# Reading a nanobody interface on the Rho-binding antiterminator, one mutant at a time

The target is the Rho-binding antiterminator from Vibrio, and the binder is a nanobody.

Target sequence: MVTCSQYDYIELACLFHLPVKLTLKNGLTYSGTAMDTLRNEHQQECIVLKNEQSEHLIETNALLMMEALSSHPHFTLIKFD

Starting nanobody: QVQLQESGGGLVQAGGSLRLSCAASGTNLIILFMGWYRQAPGKERELVAGILSSGGTLYADSVKGRFTISRDNAKNTVYLQMNSLKPEDTAVYYCAVAASRDDNRRDPSLYWGQGTQVTVSS

Co-folded model of the target and the binder:
């Protein structure tokens, strides 16, 4: 479950369109640009992650960690459990 | 164009307190984020604390419980109350404001203050 402060880092990443690597609780990883948040058809909060070829909707409750892929000052690594 | 006025830095002994202020001024801007970043010699600039337009607050792990960010929306001013200061907090502190124009609310511009030195002696 994503806490209020952890969700705020997701919002920050989307605000600045930060390049991130997301690691899910099931071990899958996704890399791309954080674009926005929205709710899917099951009313679950998702992050929209965009790369050159595709967009992914990833449920925020499934996240294990978010890692910065560029040298920016906002964060290096955010853990979600 | 956004102008930032920073104040409140200085020299303090370990265990002491300082309060930083940053007032943003400009026309036709929607402020989406206000916060404080710091840069110690030889290190990268890092987020210390921020406040989003949603009201959400962000803190670096190293300052949680010691620093408090707040905002006066009427004055477009952000404050950082720094308590229990440590020598490791010594850095130049930069106010940062993310603001957008009406035509592109998803791509805000990030504005930086000139920085204020905070020095914590042991």
């Amino acid at each position: 479950m994503v806490t209020c402060s952890q969700y705020d880092y997701i919002e920050l990443a989307c605000l600045f369109h930060l390049p991130v690597k997301l690691t899910l609780k099931n071990g899958l990883t996704y890399s791309g640009t954080a674009m926005d948040t929205l709710r899917n058809e099951h009313q679950q909060e998702c992050i929209v992650l965009k790369n050159e070829q595709s967009e992914h909707l990833i449920e925020t409750n499934a996240l294990l960690m978010m890692e910065a892929l560029s040298s920016h000052p906002h964060f290096t690594l955010i853990k979600f459990d | 164009q956004v102008q930032l006025q920073e104040s409140g830095g200085g020299l303090v002994q370990a265990g002491g307190s300082l309060r930083l202020s940053c007032a943003a001024s400009g026309t036709n801007l929607i402020i989406l984020f206000m916060g404080w970043y710091r840069q110690a010699p030889g290190k990268e600039r890092e987020l210390v604390a921020g406040i989003l337009s949603s009201g959400g607050t962000l803190y670096a792990d190293s300052v949680k419980g010691r620093f408090t960010i707040s905002r006066d929306n009427a004055k477009n001013t952000v404050y950082l109350q720094m308590n229990s200061l440590k020598p490791e907090d010594t850095a130049v502190y930069y106010c940062a404001v993310a603001a957008s124009r009406d035509d592109n609310r998803r791509d805000p511009s990030l504005y930086w203050g000139q920085g204020t030195q905070v020095t914590v002696s042991s």

Every structure and every binding effect described here is computed, not measured in a laboratory. Residues are numbered sequentially along each chain, not by an antibody scheme.

## 1. Positions 52, 106, 108 and 110

This mutant combines L to M at position 52 in CDR2 with R to H at 106, P to Q at 108 and L to Y at 110, all in CDR3. Together they are predicted to be strongly deleterious, so the start remains the running best. In the start, L52 lies against target D8 and E11, R106 forms a salt bridge with D36, P108 packs on L15 and L110 on F16. The mutant has no reliable modelled pose. Histidine is a weaker positive partner for D36 than arginine, which may contribute.

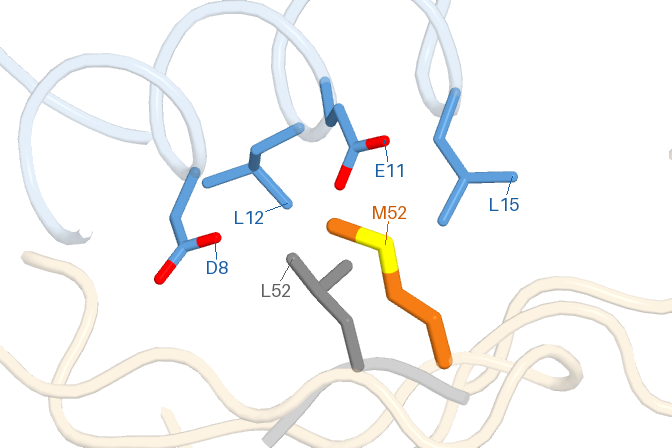
The L to M swap at position 52, with the old side chain in gray, the new one in orange and target residues D8, E11, L12 and L15 in blue. Only one of the repeated predictions is pictured each time, with dashes for its possible hydrogen bonds; a bond that most other predictions lack is treated as absent in the text.

## 2. Positions 103, 105 and 108

Three CDR3 swaps come next: D to G at position 103, R to L at 105 and P to A at 108. The mutant is a better predicted binder and becomes the running best. R105 had no steady contact with the target; L105 now packs on E11, C14, L15 and D36. The gain plausibly reflects a greasy side chain meeting C14 and L15. A108 touches L15 only lightly, while the unchanged R106 adds a salt bridge with E55. The three swaps are not separated, so none can claim the credit.

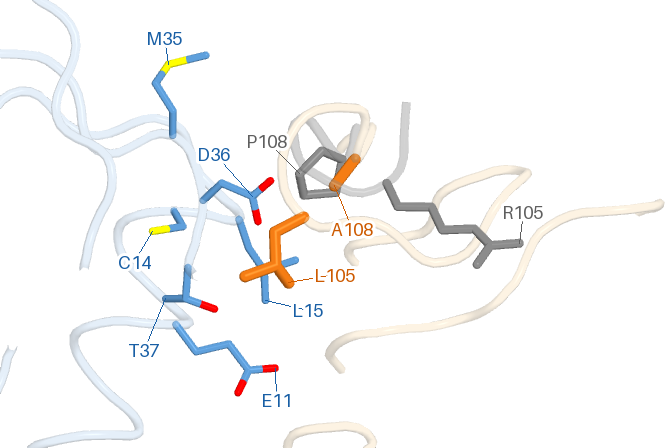
The R to L swap at position 105 and P to A at 108, with the old binder laid onto the new pose, near target residues E11, C14, L15, M35, D36 and T37.

## 3. Positions 52, 54, 56 and 58

Here CDR2 takes L to Y at position 52, S to D at 54, G to V at 56 and L to Y at 58. The predicted effect is strongly negative, and the running best stands. Before the swaps, L52 packs on D8 and E11, and L58 on D8, Y9 and L12. Afterwards the model cannot place the binder with confidence. One likely problem is D54, which brings negative charge towards acidic D8 and E11.

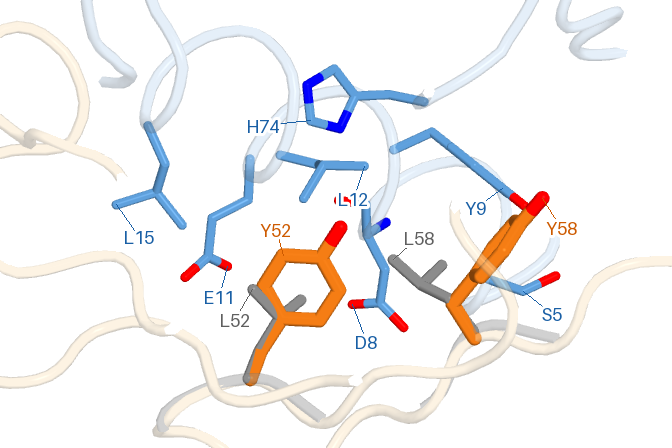
The L to Y swaps at positions 58 and 52, laid onto the earlier design's pose, near target residues S5, D8, Y9, E11, L12, L15 and H74.

## 4. Positions 99 and 110

Two CDR3 swaps are tried: A to V at position 99 and L to P at 110. This mutant is predicted to be strongly beneficial, and both swaps carry forward in the new running best. V99, like A99, makes no steady target contact, and P110 still packs on F16 as L110 did. Nearby, A108 now packs on L15 and its backbone hydrogen-bonds to H17. Proline's stiffness may help hold the loop, though the contacts cannot separate its effect from that of V99.

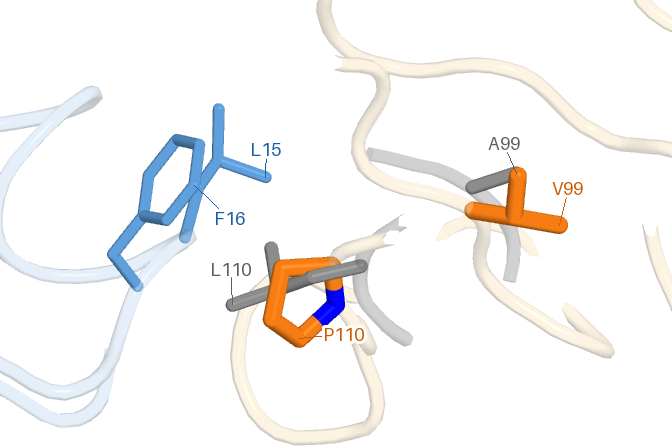
The L to P swap at position 110 and A to V at 99, near target residues L15 and F16.

## 5. Positions 33, 57 and 106

F to P at position 33 in CDR1, T to K at 57 in CDR2 and R to W at 106 in CDR3 make a mutant that is a far poorer predicted binder. The running best is kept. There, F33 packs on L12, L15 and F16, while R106 forms salt bridges with D36 and E55; no dependable pose survives the swaps. Tryptophan carries no charge to answer those two acids, a probable part of the loss.

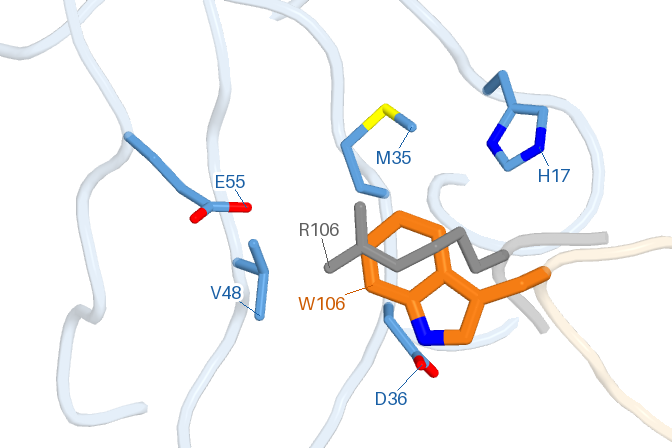
The R to W swap at position 106, near target residues H17, M35, D36, V48 and E55.

## 6. Positions 32, 58, 106 and 108

The swaps are L to I at position 32 in CDR1, L to Y at 58 in CDR2, and R to K at 106 and A to F at 108 in CDR3. They are predicted to be very harmful together, leaving the running best unchanged. K106 keeps the positive charge, so charge alone does not explain the result. A108 sits against L15, where the much larger phenylalanine may not fit. The modelled pose is again too uncertain to read new contacts.

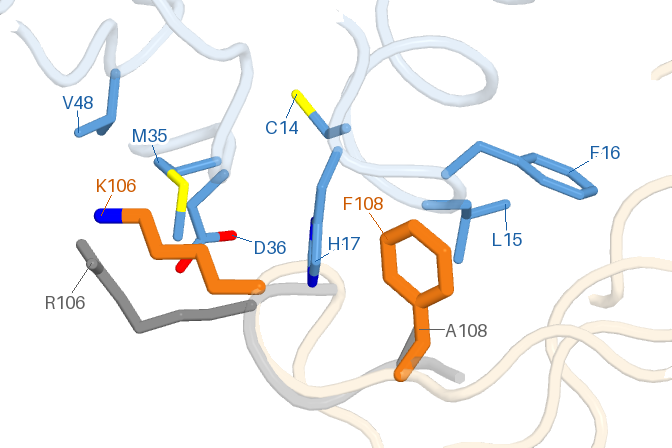
The R to K swap at position 106 and A to F at 108, laid onto the earlier design's pose, near target residues C14, L15, F16, H17, M35, D36 and V48.

## 7. Positions 33, 58, 98 and 105

This mutant carries F to Y at position 33, L to I at 58, A to V at 98 and L to R at 105. The combination is predicted to be neutral, and the running best is not replaced. Y33 and I58 keep their predecessors' packing partners. R105 gives up packing on C14 but gains salt bridges with E11 and D36. Those gains may be offset elsewhere: R106 loses its salt bridge with D36, and A108 loses its contacts with L15 and H17.

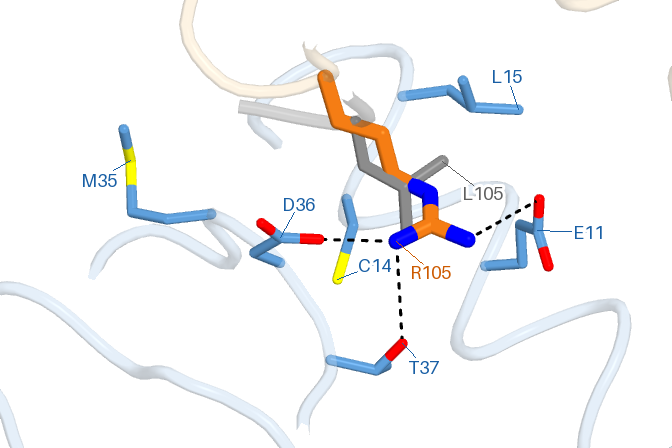
The L to R swap at position 105, near target residues E11, C14, L15, M35, D36 and T37.

## 8. Positions 52, 58 and 105

With L to R at position 52, L to T at 58 and L to N at 105, the mutant is predicted to be strongly deleterious. The running best holds. R52 does form salt bridges with D8 and E11, yet T58 keeps only Y9 from L58's contacts, and N105 no longer packs on E11, C14 or T37. Both smaller or more polar replacements give up greasy packing, which the new charge pairs apparently do not repay.

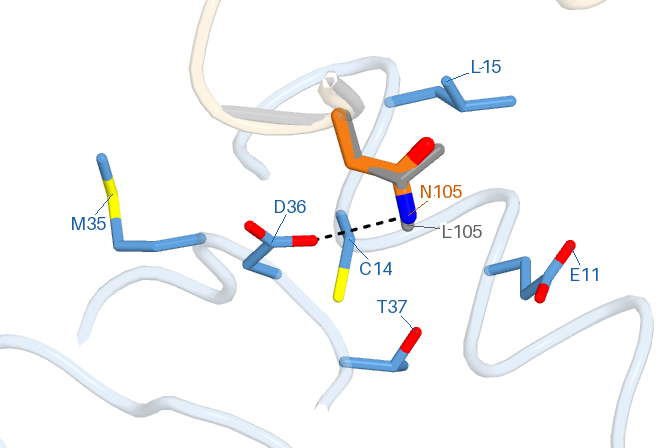
The L to N swap at position 105, near target residues E11, C14, L15, M35, D36 and T37.

## 9. Positions 32, 33 and 108

L to Y at position 32 and F to Y at 33 alter CDR1, while A to T at 108 alters CDR3. The predicted effect is sharply negative, so nothing carries forward. L32, F33 and A108 all pack on L15 in the running best; the mutant's placement is unreliable. Y33 was tolerated in the neutral mutant above, so suspicion falls more on the bulkier Y32, on T108 or on the combination.

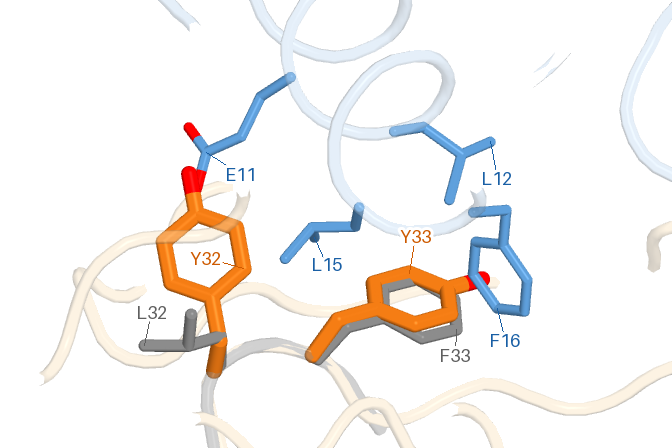
The F to Y swap at position 33 and L to Y at 32, laid onto the earlier design's pose, near target residues E11, L12, L15 and F16.

## 10. Positions 32, 52, 57 and 110

The next set is L to M at position 32, L to K at 52, T to Y at 57 and P to M at 110. It makes a much poorer predicted binder, and the running best stays. On paper the direct contacts look sound: M32 still packs on L15, M110 on F16, and K52 adds salt bridges with D8 and E11. Around them, F33 and A98 lose their packing on L15, and A108 loses its backbone hydrogen bond to H17. These losses fit the decline but do not fully explain its size.

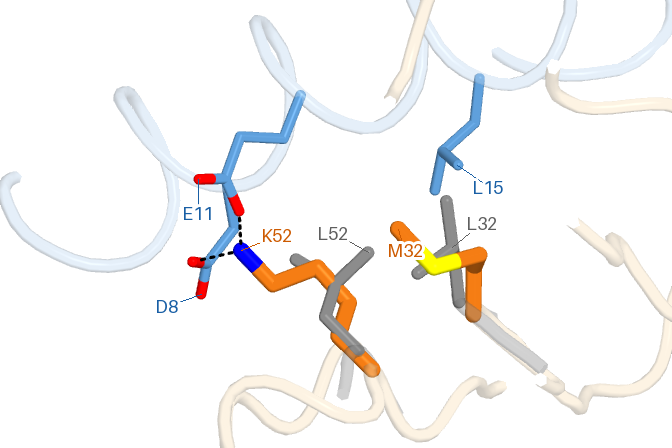
The L to K swap at position 52 and L to M at 32, near target residues D8, E11 and L15.

## 11. Positions 33 and 108

Only two swaps appear here: F to L at position 33 and A to T at 108. Even so, they are predicted to be strongly harmful, and the running best is retained. F33 packs on L12, L15 and F16, and leucine lacks the aromatic ring that lies there, a possible cause. T108 is present too, so the fault cannot be assigned, and the mutant has no trustworthy pose.

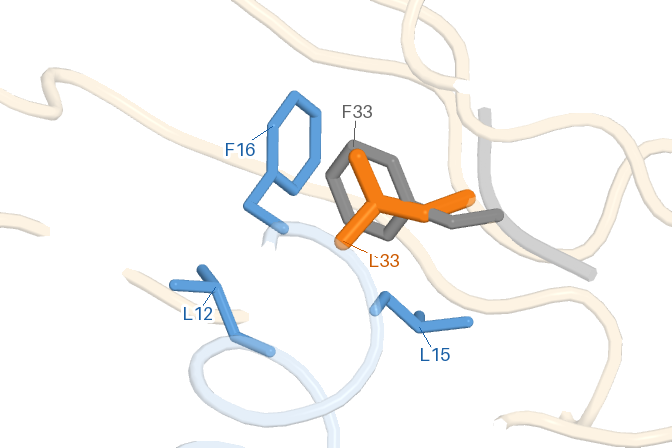
The F to L swap at position 33, near target residues L12, L15 and F16.

## 12. Positions 52, 54, 58 and 105

L to N at position 52, S to G at 54 and L to Y at 58 change CDR2; L to V at 105 changes CDR3. The mutant is predicted to be highly deleterious, and the running best remains. L105 packs on E11, C14, L15, D36 and T37, a reach that shorter valine may not match. N52 also replaces a greasy side chain with a polar one. The model offers no confident arrangement to test either idea.

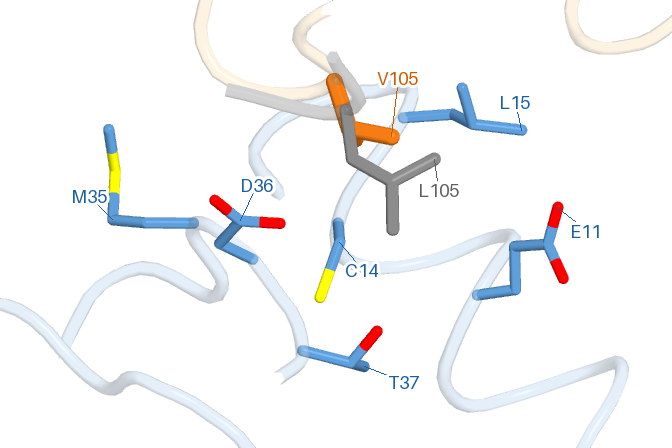
The L to V swap at position 105, laid onto the earlier design's pose, near target residues E11, C14, L15, M35, D36 and T37.

## 13. Positions 52, 54, 58 and 105

The same four positions now receive L to Y at 52, S to L at 54, L to V at 58 and L to F at 105. Again the predicted effect is strongly negative, with no change to the running best. All four new residues are largely hydrophobic or aromatic, so greasiness alone is evidently not enough. Shape may matter, but without a settled pose the contacts cannot say where.

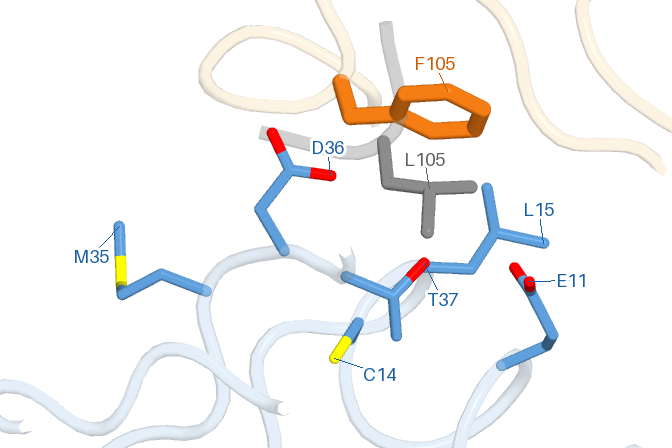
The L to F swap at position 105, near target residues E11, C14, L15, M35, D36 and T37.

## 14. Positions 32, 33, 52 and 57

This mutant has L to H at position 32, F to Y at 33, L to F at 52 and T to I at 57. It is a better predicted binder, and all four swaps enter the running best. H32 still packs on L15. Y33 keeps L12 and F16 but gives up L15, while F52 adds L12 and L15 to the D8 and E11 contacts of L52. The larger aromatic surface at 52 is a reasonable explanation, though the swaps are not tested singly.

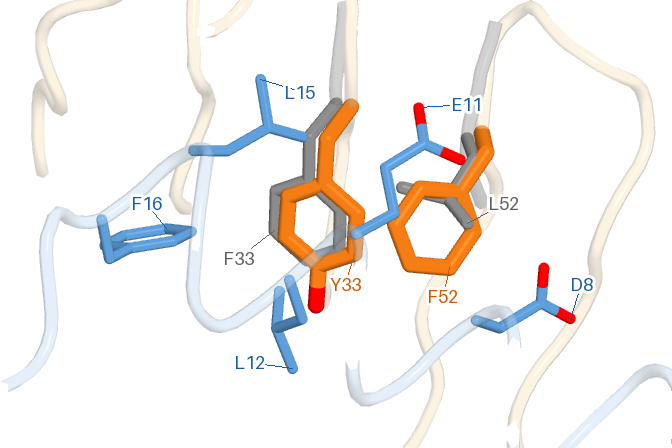
The L to F swap at position 52 and F to Y at 33, near target residues D8, E11, L12, L15 and F16.

## 15. Positions 33, 58 and 106

Y to S at position 33, L to V at 58 and R to S at 106 are combined. They are predicted to be severely harmful, so the running best is unchanged. In it, Y33 packs on L12 and F16, and R106 forms a salt bridge with E55. Serine supplies neither the ring nor the charge, which probably hurts; the resulting pose is not dependable.

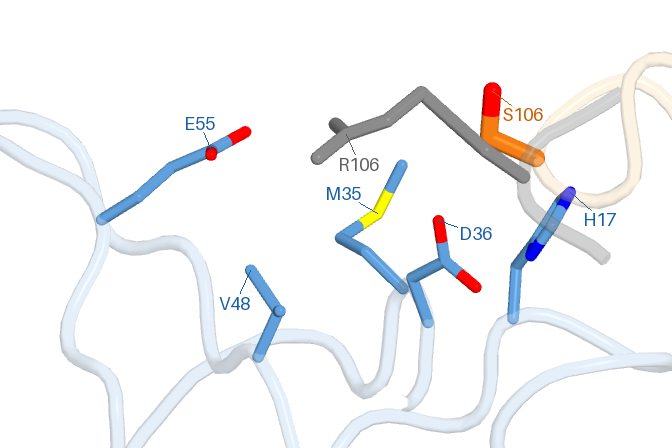
The R to S swap at position 106, laid onto the earlier design's pose, near target residues H17, M35, D36, V48 and E55.

## 16. Positions 33, 57 and 58

Now Y to I at position 33 joins I to Y at 57 and L to V at 58. The mutant is a far poorer predicted binder, and the running best persists. I33 is greasy but not aromatic, a plausible weakness beside L12 and F16. V58 is also smaller than L58, which packs on S5, D8 and Y9. Confidence in the binding pose is lost, so their shares remain unknown.

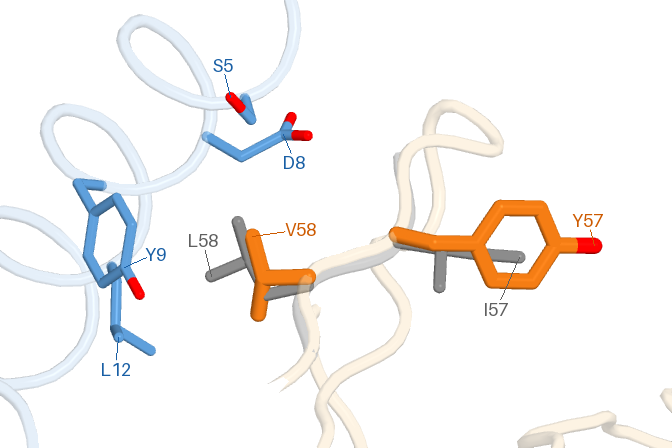
The L to V swap at position 58 and I to Y at 57, laid onto the earlier design's pose, near target residues S5, D8, Y9 and L12.

## 17. Positions 33, 52, 58 and 108

The swaps are Y to F at position 33, F to S at 52, L to F at 58 and A to V at 108. Their joint effect is predicted to be strongly deleterious, and they are not carried forward. F33 served in earlier running bests, so it is an unlikely sole culprit. S52 removes the ring that packs on D8, E11, L12 and L15, a likelier loss, although no firm pose confirms it.

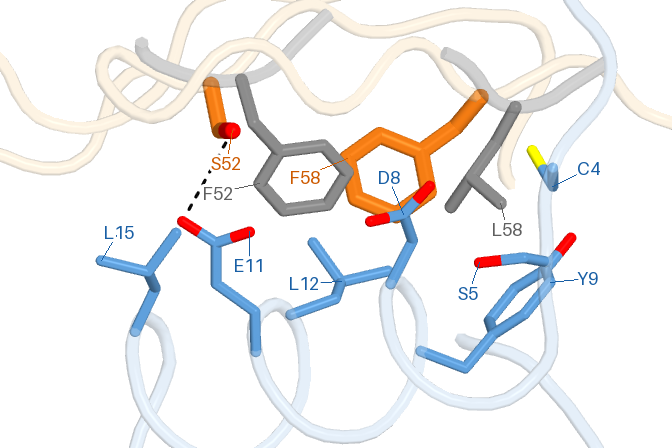
The L to F swap at position 58 and F to S at 52, near target residues C4, S5, D8, Y9, E11, L12 and L15.

## The overall best

The mutant from trial 14 finishes as the best design, predicted to be a far better binder than the start.

Final nanobody: QVQLQESGGGLVQAGGSLRLSCAASGTNLIIHYMGWYRQAPGKERELVAGIFSSGGILYADSVKGRFTISRDNAKNTVYLQMNSLKPEDTAVYYCAVAVSRDGNLRDASPYWGQGTQVTVSS

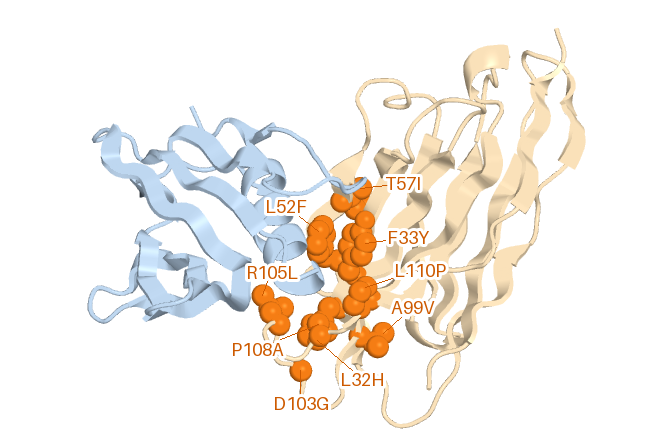
The whole final complex, with the target in pale blue, the binder in pale orange and the side chains that differ from the start as orange spheres.

## What this target wants from a binder

The predictions favor a greasy, well-fitted surface against target L12, L15 and F16, backed by positive charge near D36 and E55. At binder position 33, an aromatic side chain is the safest choice: both F and Y appear in running bests, while mutants with P, L, S or I all fare badly. Position 52 accepts L and, in the final design, F; polar or charged replacements come only in losing mutants, even when they form salt bridges with D8 and E11. Y also fails there, so not every aromatic suits.

Position 58 favors L. I is tolerated in a neutral mutant, but T, V, Y and F appear only in losing ones. At 105, L is favored and R can be neutral in company, whereas N, V and F accompany large losses. R106 is worth keeping: H, W, K and S all coincide with failure. A small A suits 108 beside L15 and H17, and P at 110 keeps contact with F16.

These are patterns across combined swaps, not verdicts on single residues. The predictions advise against trading greasy packing for charge at 52, or adding bulk at 108, and they show that retaining individual contacts does not guarantee a better binder.